The target is the Co2+/Mg2+ efflux protein ApaG from Flavobacteriia.

Target sequence: MTQITALTEGVLIRVSTQFRADVSQTTDSSYFFSYRIDIENQNQFTVQLLHRDWFIFDSLNPTIHVSGEGVVGQQPILESGELYQYTSGCELKSEMGSMHGFYTFKNMETGQLFKVDIPVFQLNFPGKLN

Starting antibody Fv, numbered sequentially along each chain (H: marks heavy, L: light, and target residues have no prefix): VH: EVQLVQSGAEVKKPGESLKISCKGSGYSRLGYWLGWVRQMPGKGLEWMGIIYPLNSETRYSPSFQGQVTISADKSITTAYLQWSSLKASDTAMYYCARSTDDNPYMLLYWGQGTLVTVSS VL: DIVMTQTPLSSPVTLGQPASISCRSSQSLETVLGINRLSWLQQRPGQPPRLLIYKASNRASGVPDRFSGSGAGTDFTLKISRVEAEDVGVYYCMQYSLNSATFGGGTKVEIK

In silico complex, binder last:
Amino acid sequence: MTQITALTEGVLIRVSTQFRADVSQTTDSSYFFSYRIDIENQNQFTVQLLHRDWFIFDSLNPTIHVSGEGVVGQQPILESGELYQYTSGCELKSEMGSMHGFYTFKNMETGQLFKVDIPVFQLNFPGKLN
Amino acid sequence: EVQLVQSGAEVKKPGESLKISCKGSGYSRLGYWLGWVRQMPGKGLEWMGIIYPLNSETRYSPSFQGQVTISADKSITTAYLQWSSLKASDTAMYYCARSTDDNPYMLLYWGQGTLVTVSS
Amino acid sequence: DIVMTQTPLSSPVTLGQPASISCRSSQSLETVLGINRLSWLQQRPGQPPRLLIYKASNRASGVPDRFSGSGAGTDFTLKISRVEAEDVGVYYCMQYSLNSATFGGGTKVEIK
């Protein structure tokens, strides 16, 4: 099972991954993975996701930093106990890699910004079945 | 190197349907949006809408909601702009564009344009 | 709804002289993280638009340093320090929120 979790400042992050053979071109060193992120606000106050930072490790290449506003074109506002889910993807040039990072959230009661860790998860090609 | 290649110019009559395409190459896909922009002859730029190809989520400008259909194919390399019934006022240059990682509406890379002419 | 207003509509300039184009938005484009969601595009005659500036002041790859962007909040400026013949065209500002994109009306730069 490829599900990884972390809890930071009352925000629960859950990550699930899938290798996408249907989109990958392994003979051309294209290894595509989708990932699903579940975000649950366990705080008593409302939060808003504002920004994401990803650090992408591809075993044959330098680490890449990807930074952007929101996720999948949204900056979701989560009331106490609310869940938000999205799916995105990452292409590796090698059979192995990992991702980790953080979200920047806003406490909607105080206006204070805080970081929420995205746990490290592996992106491994499952091709050695022999 | 990001490239966006659009389908060729079209000459149509009012009432006909049309589907034009934008194919991306030379880039890592998913996690970014593809958009469509209209430019009527001698006029400025008008944002029509965007699509996230991974899940086909679309967002339309209010001016174009219900007027066109934006879609993507299963390979996630091609986005389409489609009319069910063209009007003479649809005569324009249509550009596709790709956003950056920062924002789905920040149009970074542009296609060459597709001229659509609708006349009796 | 964000309205983008550009001035001037036309900017005839002598080769080698500066040009300045203004863009005003109906509401602030600055995020809580200090990012101004404003781009400048160049459209040369007969060509598709080209990104010049993003985040109000960042030059896109391959854009000459004679192009500079400034401003914050509701007021933004594109400057060309020394206009060259290849700079002829129409310049658009564009706001980009997470819900929409809106273009200014355009400013035509031409050699007089």
């Amino acid at each position: 099972m490829t599900q990884i979790t972390a809890l930071t400042e009352g925000v629960l992050i859950r990550v699930s991954t899938q290798f996408r053979a249907d989109v990958s071109q392994t003979t051309d060193s294209s290894y595509f993975f989708s990932y699903r992120i579940d975000i649950e606000n366990q705080n008593q106050f409302t939060v808003q996701l504002l920004h994401r930072d990803w650090f992408i490790f591809d075993s044959l290449n330098p680490t890449i930093h990807v930074s952007g506003e929101g996720v999948v074109g949204q900056q979701p506002i989560l009331e106490s106990g609310e869940l938000y889910q999205y799916t995105s993807g990452c292409e590796l040039k090698s059979e192995m890699g990992s991702m980790h990072g953080f979200y920047t959230f806003k406490n909607m009661e105080t206006g204070q910004l805080f970081k929420v860790d995205i746990p490290v998860f592996q992106l491994n090609f499952p091709g050695k079945l022999n | 190197e990001v490239q966006l290649v659009q389908s060729g110019a079209e000459v149509k009559k009012p009432g006909e349907s049309l589907k034009i395409s934008c194919k991306g190459s030379g880039y890592s896909r998913l996690g970014y949006w593809l958009g469509w922009v209209r430019q009527m002859p001698g006029k400025g730029l008008e944002w029509m809408g965007i699509i996230y190809p991974l899940n086909s989520e679309t967002r339309y400008s209010p001016s174009f909601q219900g007027q066109v259909t934006i879609s993507a194919d299963k390979s996630i390399t091609t986005a389409y702009l489609q009319w069910s019934s063209l009007k003479a006022s649809d005569t324009a240059m249509y550009y596709c564009a790709r956003s950056t990682d920062d924002n789905p509406y920040m149009l970074l890379y542009w296609g060459q344009g597709t001229l659509v002419t609708v006349s009796s | 709804d964000i309205v983008m207003t550009q001035t001037p509509l036309s900017s005839p300039v002598t080769l080698g002289q500066p040009a300045s184009i203004s863009c005003r938005s109906s509401q602030s484009l600055e995020t809580v993280l200090g990012i101004n969601r404003l781009s400048w595009l160049q459209q040369r005659p007969g060509q598709p638009p080209r990104l010049l500036i993003y985040k109000a002041s960042n030059r896109a790859s391959g854009v000459p340093d004679r192009f500079s962007g400034s401003g914050a909040g509701t007021d933004f400026t594109l400057k060309i320090s020394r206009v060259e013949a290849e700079d002829v065209g129409v310049y658009y500002c564009m706001q980009y929120s997470l819900n929409s994109a809106t273009f200014g009306g355009g400013t035509k730069v031409e050699i007089k």

All structures and outcomes here are computed, and none has been confirmed by experiment.

## H:Leu30 to Asp

In the starting design, our first template, H:Leu30 of CDR-H1 only grazes target Gly89. With Asp here, predicted affinity decreases sharply, and the complex has no reliable pose. A charge may be costly in place of a hydrophobic side chain, though so slight a contact does not account for the size of the loss.

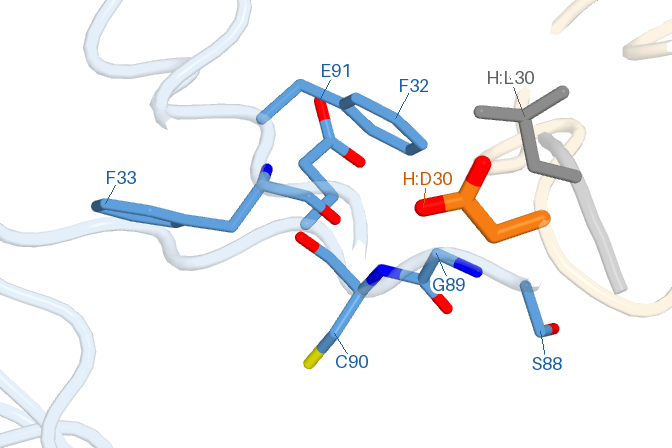
H:Leu30 to Asp, overlaid on the template pose near target Phe32, Gly89 and Cys90, with the old side chain gray, the new one orange and target residues blue. In every panel, a dashed line is a polar contact in that particular model; the text follows the consensus of the predictions, so the two can differ.

## H:Arg59 to Thr

H:Arg59 in CDR-H2 just reaches target Val72 and Gln74. The Thr variant ranks worse than the template. Its placement is uncertain, but a short, branched side chain may simply fail to reach this target loop.

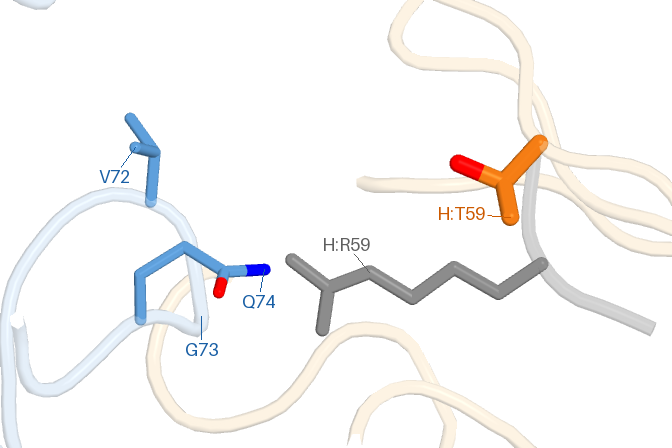
H:Arg59 to Thr beside target Val72, Gly73 and Gln74.

## H:Asp102 to Lys

This replacement reverses a charge in CDR-H3, where H:Asp102 lies lightly against target Ser67, Gly68 and Glu69. It is predicted to be strongly deleterious, and no dependable pose emerges. One might have expected Lys to pair with Glu69, so the nearest charge seems a poor guide here.

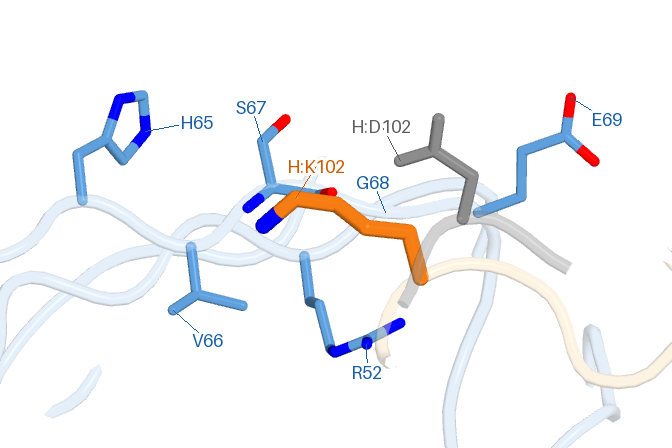
H:Asp102 to Lys, overlaid on the template pose near target Arg52, Ser67, Gly68 and Glu69.

## L:Arg37 to Phe

L:Arg37 in CDR-L1 forms a salt bridge with target Glu69. The Phe variant is expected to be a much weaker binder. It cannot be placed with confidence, but the likely cost is the lost ion pair, since a phenyl ring offers a carboxylate neither positive charge nor hydrogen bonds.

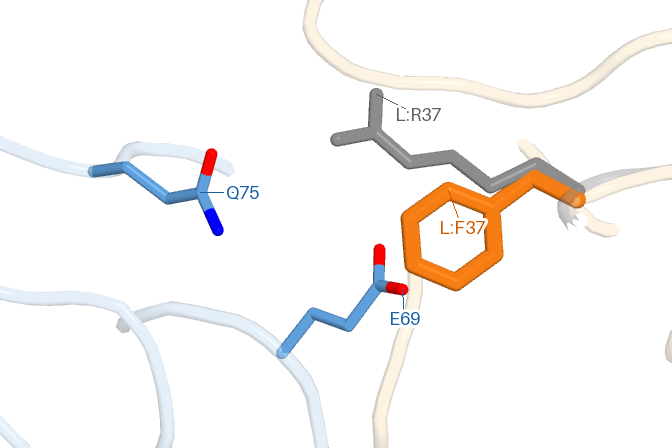
L:Arg37 to Phe, overlaid on the template pose beside target Glu69 and Gln75.

## H:Leu54 to Asn

H:Leu54 in CDR-H2 makes glancing contact with target Arg20, Ser88 and Gly89. Asn is computed to be unfavorable, and the pose becomes uncertain. The two side chains are similar in size, which points to polarity as the problem.

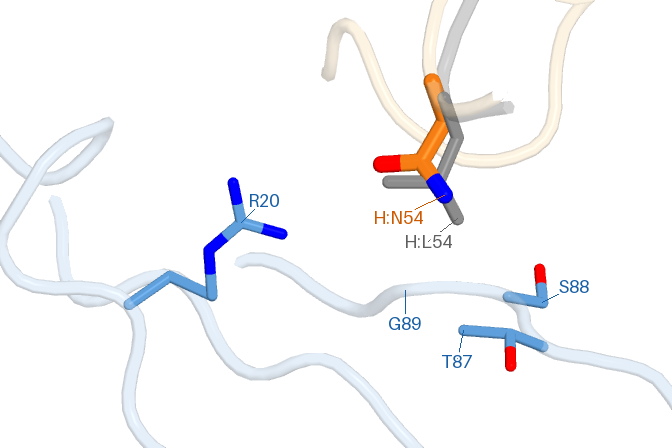
H:Leu54 to Asn, overlaid on the template pose near target Arg20, Ser88 and Gly89.

## H:Tyr52 to Gln

H:Tyr52, also in CDR-H2, hydrogen bonds to target Ser88. Predicted affinity decreases with Gln, and there is no trustworthy geometry to inspect. Gln can form hydrogen bonds too, but probably lacks the reach and rigidity with which the ring presents its hydroxyl.

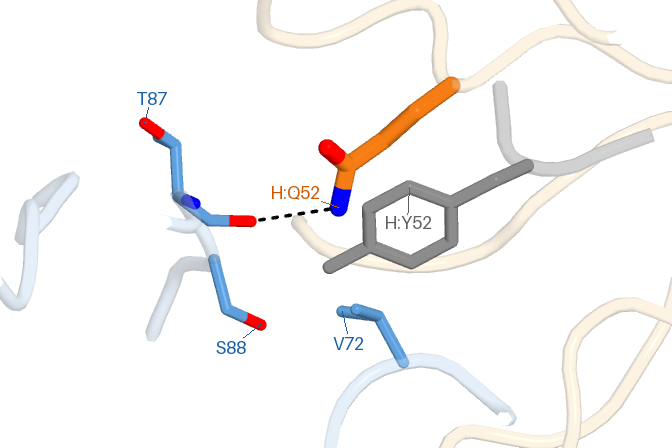
H:Tyr52 to Gln beside target Val72, Thr87 and Ser88.

## H:Arg59 to Met

Met now replaces the arginine that brushes target Val72 and Gln74. The variant ranks far worse and has no well-defined pose. Since Met keeps much of the length that Thr gives up, the two results together suggest that the guanidinium group matters, through its charge or its hydrogen bonding.

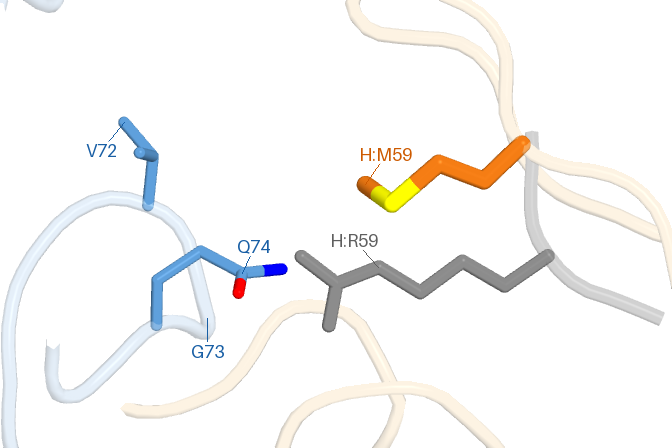
H:Arg59 to Met beside target Val72, Gly73 and Gln74.

## H:Leu54 to His

Here an imidazole takes the place of the leucine bordering target Arg20, Ser88 and Gly89. The replacement is predicted to be deleterious. Its contacts cannot be read reliably, but as with Asn, a polar group seems a poor substitute for an aliphatic one.

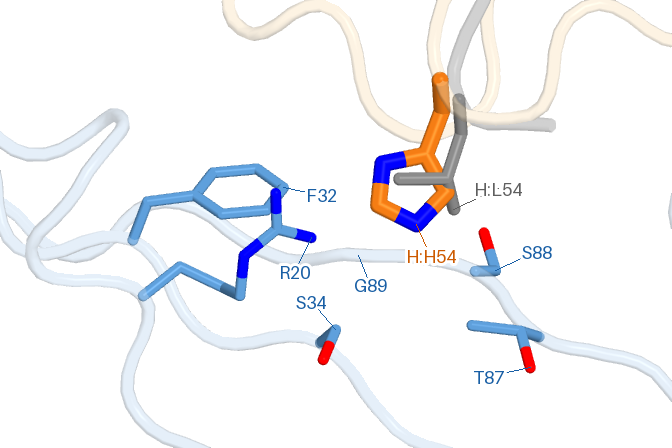
H:Leu54 to His, overlaid on the template pose near target Arg20, Phe32, Thr87 and Ser88.

## H:Trp33 to Leu

H:Trp33 in CDR-H1 has no persistent contact with the target. Leu is predicted to be neutral, and the template keeps Trp. Leu makes no lasting contact either, but the surroundings shift: H:Arg59 now packs against target Gly73, H:Pro104 leaves that residue, and L:Val32 loses target Leu50. The indole appears dispensable in this background.

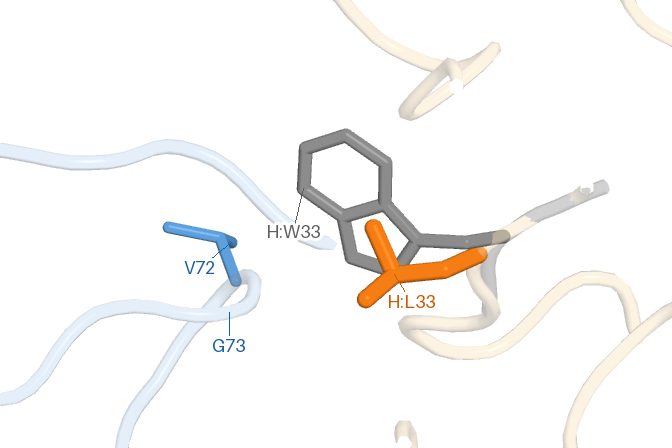
H:Trp33 to Leu near target Val72 and Gly73.

## L:Val32 to Glu

L:Val32 in CDR-L1 rests against target Leu50. With Glu, predicted affinity increases, and this variant becomes the template. L:Glu32 lies along target Lys106 and forms a salt bridge with it, while L:Arg37 gains packing against Glu69. The longer, acidic side chain probably helps by engaging a positive charge that Val cannot use.

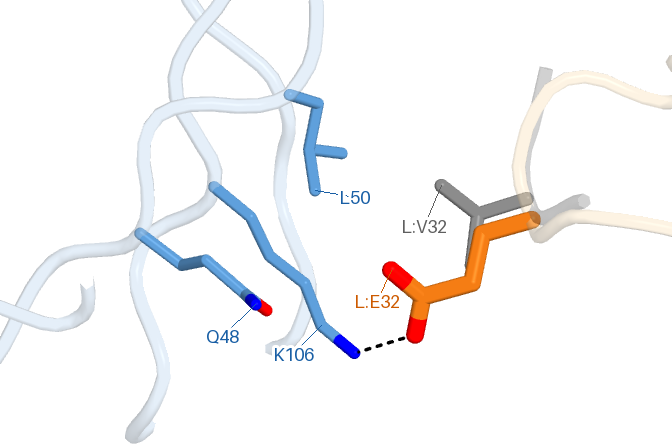
L:Val32 to Glu beside target Gln48, Leu50 and Lys106.

## H:Asp102 to Glu

In the new template, H:Asp102 shares a main-chain hydrogen bond with target Glu69. Lengthening it by one methylene is computed to be favorable, and Glu is carried forward. The bond persists, and over in CDR-H1 the backbone of H:Arg29 gains a hydrogen bond to target Glu91. The new carboxylate sits near the like charge of Glu69, so the local contacts do not explain the gain; a small adjustment of the whole interface may.

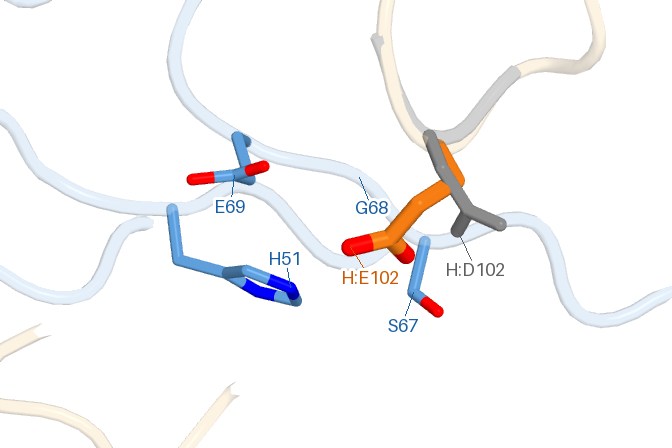
H:Asp102 to Glu near target His51, Ser67, Gly68 and Glu69.

## H:Gly31 to Ser

H:Gly31 in CDR-H1 has only marginal contact with target Ser88 and Gly89. The Ser variant is expected to be a stronger binder and becomes the template.

H:Ser31 packs against Gly89 and hydrogen bonds to its backbone through both main chain and hydroxyl. H:Tyr27 now lies against target Glu91 and bonds to its backbone. H:Arg29 moves from target Phe32 to Ile64 and gives up its recently gained bond to Glu91, although their main chains are paired. Ser probably helps align the loop with this target strand, where glycine leaves the backbone accessible to a small polar side chain.

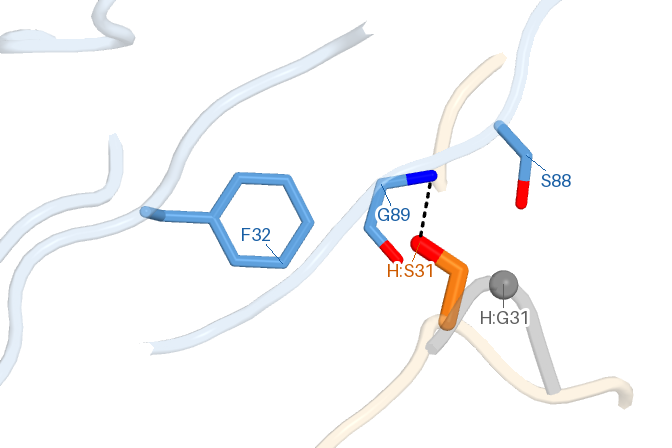
H:Gly31 to Ser beside target Phe32, Ser88 and Gly89.

## H:Glu102 to Asn

H:Glu102 holds its main-chain bond to target Glu69, with the two acids close together. Neutral Asn ranks worse, so Glu stays.

Asn packs against and hydrogen bonds to target Arg52, and also bonds to the backbones of Glu69 and Gly73. H:Asp101 trades its backbone bond to Arg52 for a salt bridge and loses target Val66, while both it and H:Ser31 gain bonds to Ser88. H:Asn103 loses its bond to Glu69. The new polar contacts apparently do not repay the rearrangement around CDR-H3.

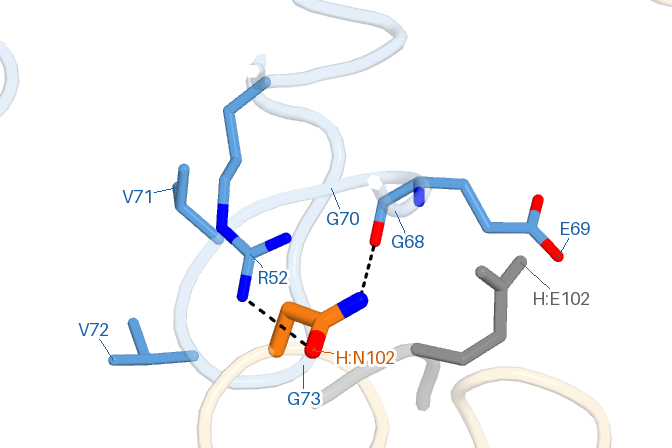
H:Glu102 to Asn, with the template overlaid on the variant's pose near target Arg52, Glu69 and Gly73.

## H:Ser28 to Ile

H:Ser28 in CDR-H1 uses its backbone to hydrogen bond to target Glu91. Predicted affinity is essentially unchanged with Ile, and the template keeps Ser. Ile preserves the bond and adds packing against target Phe32 and Glu91, which suggests that the main chain does the useful work here.

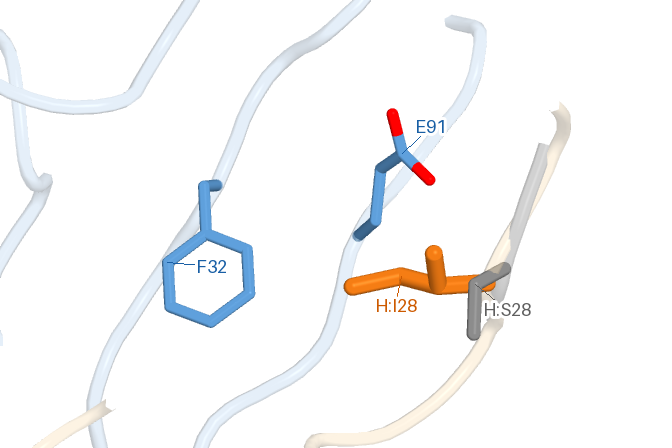
H:Ser28 to Ile beside target Phe32 and Glu91.

## H:Arg29 to Val

H:Arg29 leans on target Ile64 and pairs its backbone with that of Glu91. Val is computed to be unfavorable. It makes no lasting target contact, and H:Tyr27 loses its hold on Glu91 and Lys93, while H:Ser28 settles against Glu91 and H:Leu30 against target Val23 and Phe32. A β-branched residue may suit this loop poorly, though the contact shifts need not be the cause of the loss.

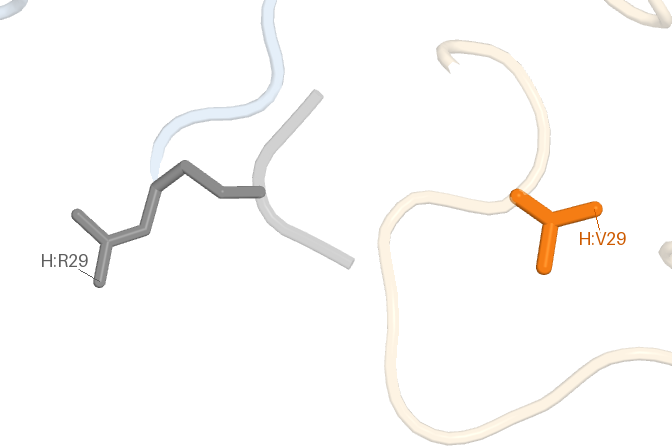
H:Arg29 to Val, with the template overlaid on the variant's pose and no target residue near enough to draw.

## H:Leu54 to Thr

In the current template, H:Leu54 is nestled against target Phe32, Thr87 and Ser88. The Thr variant is expected to be a much weaker binder. Thr keeps none of these contacts, and H:Tyr27 again lets go of Glu91 and Lys93. H:Arg29 gains a bond to the backbone of target Val23, and H:Leu30 meets Phe32, without making up the difference. Together with Asn and His, this suggests that the site needs leucine's nonpolar surface and reach.

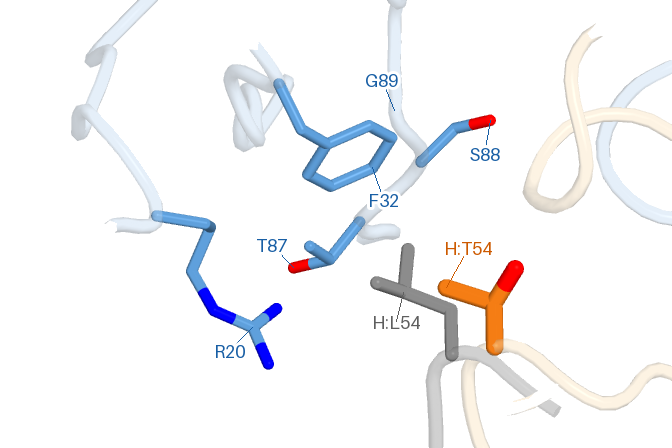
H:Leu54 to Thr near target Arg20, Phe32, Thr87 and Ser88.

## H:Arg29 to Trp

An indole replaces the arginine that contacts target Ile64 and the Glu91 backbone. The variant ranks about the same, and the template keeps Arg. Trp has no stable target contact, and H:Tyr27, H:Ser28 and H:Leu30 gain and lose the same contacts as with Val. The contacts therefore do not explain why the outcomes differ; the loop's conformational preferences might.

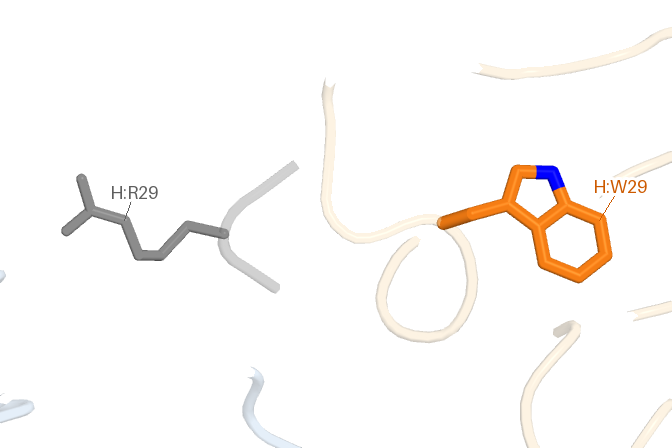
H:Arg29 to Trp, with the template overlaid on the variant's pose and no target residue near enough to draw.

## The final design

The best design carries L:Val32 to Glu, H:Asp102 to Glu and H:Gly31 to Ser. It ranks far better than the start, and its interface is predicted with confidence.

Final sequence: VH: EVQLVQSGAEVKKPGESLKISCKGSGYSRLSYWLGWVRQMPGKGLEWMGIIYPLNSETRYSPSFQGQVTISADKSITTAYLQWSSLKASDTAMYYCARSTDENPYMLLYWGQGTLVTVSS VL: DIVMTQTPLSSPVTLGQPASISCRSSQSLETELGINRLSWLQQRPGQPPRLLIYKASNRASGVPDRFSGSGAGTDFTLKISRVEAEDVGVYYCMQYSLNSATFGGGTKVEIK

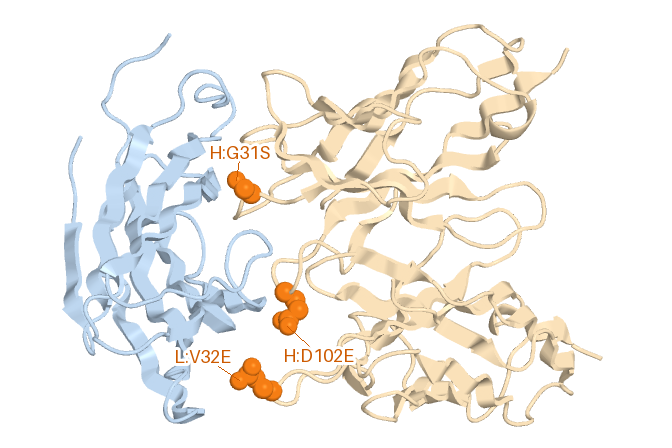
The final complex, with the target pale blue, the binder pale orange and the side chains that differ from the start as orange spheres.

## What ApaG wants from a binder

The predictions favor a CDR-H1 that hydrogen bonds along target Gly89 to Glu91, largely through its backbone, with Ser preferred over Gly at H:31. H:Tyr27 covers target Glu91 and Lys93, and H:Leu30 supplies hydrophobic packing against Ile56, Val66 and Cys90. In CDR-H2, they favor an aliphatic H:Leu54 against target Phe32, Thr87 and Ser88, an aromatic H:Tyr52 bonding to Ser88, and H:Arg59 reaching the backbone of Val72.

Among charged residues, they favor a base at L:37 for target Glu69 and an acid at L:32 for Lys106. Glu is the best of the residues tried at H:102, despite its closeness to Glu69. There is some latitude elsewhere, since Ile at H:28, Trp at H:29 and, in the starting background, Leu at H:33 are predicted to be neutral.

The predictions argue against Asp at H:30, Val at H:29, Gln at H:52, polar residues at H:54, Lys or Asn at H:102, and giving up the arginine at either H:59 or L:37.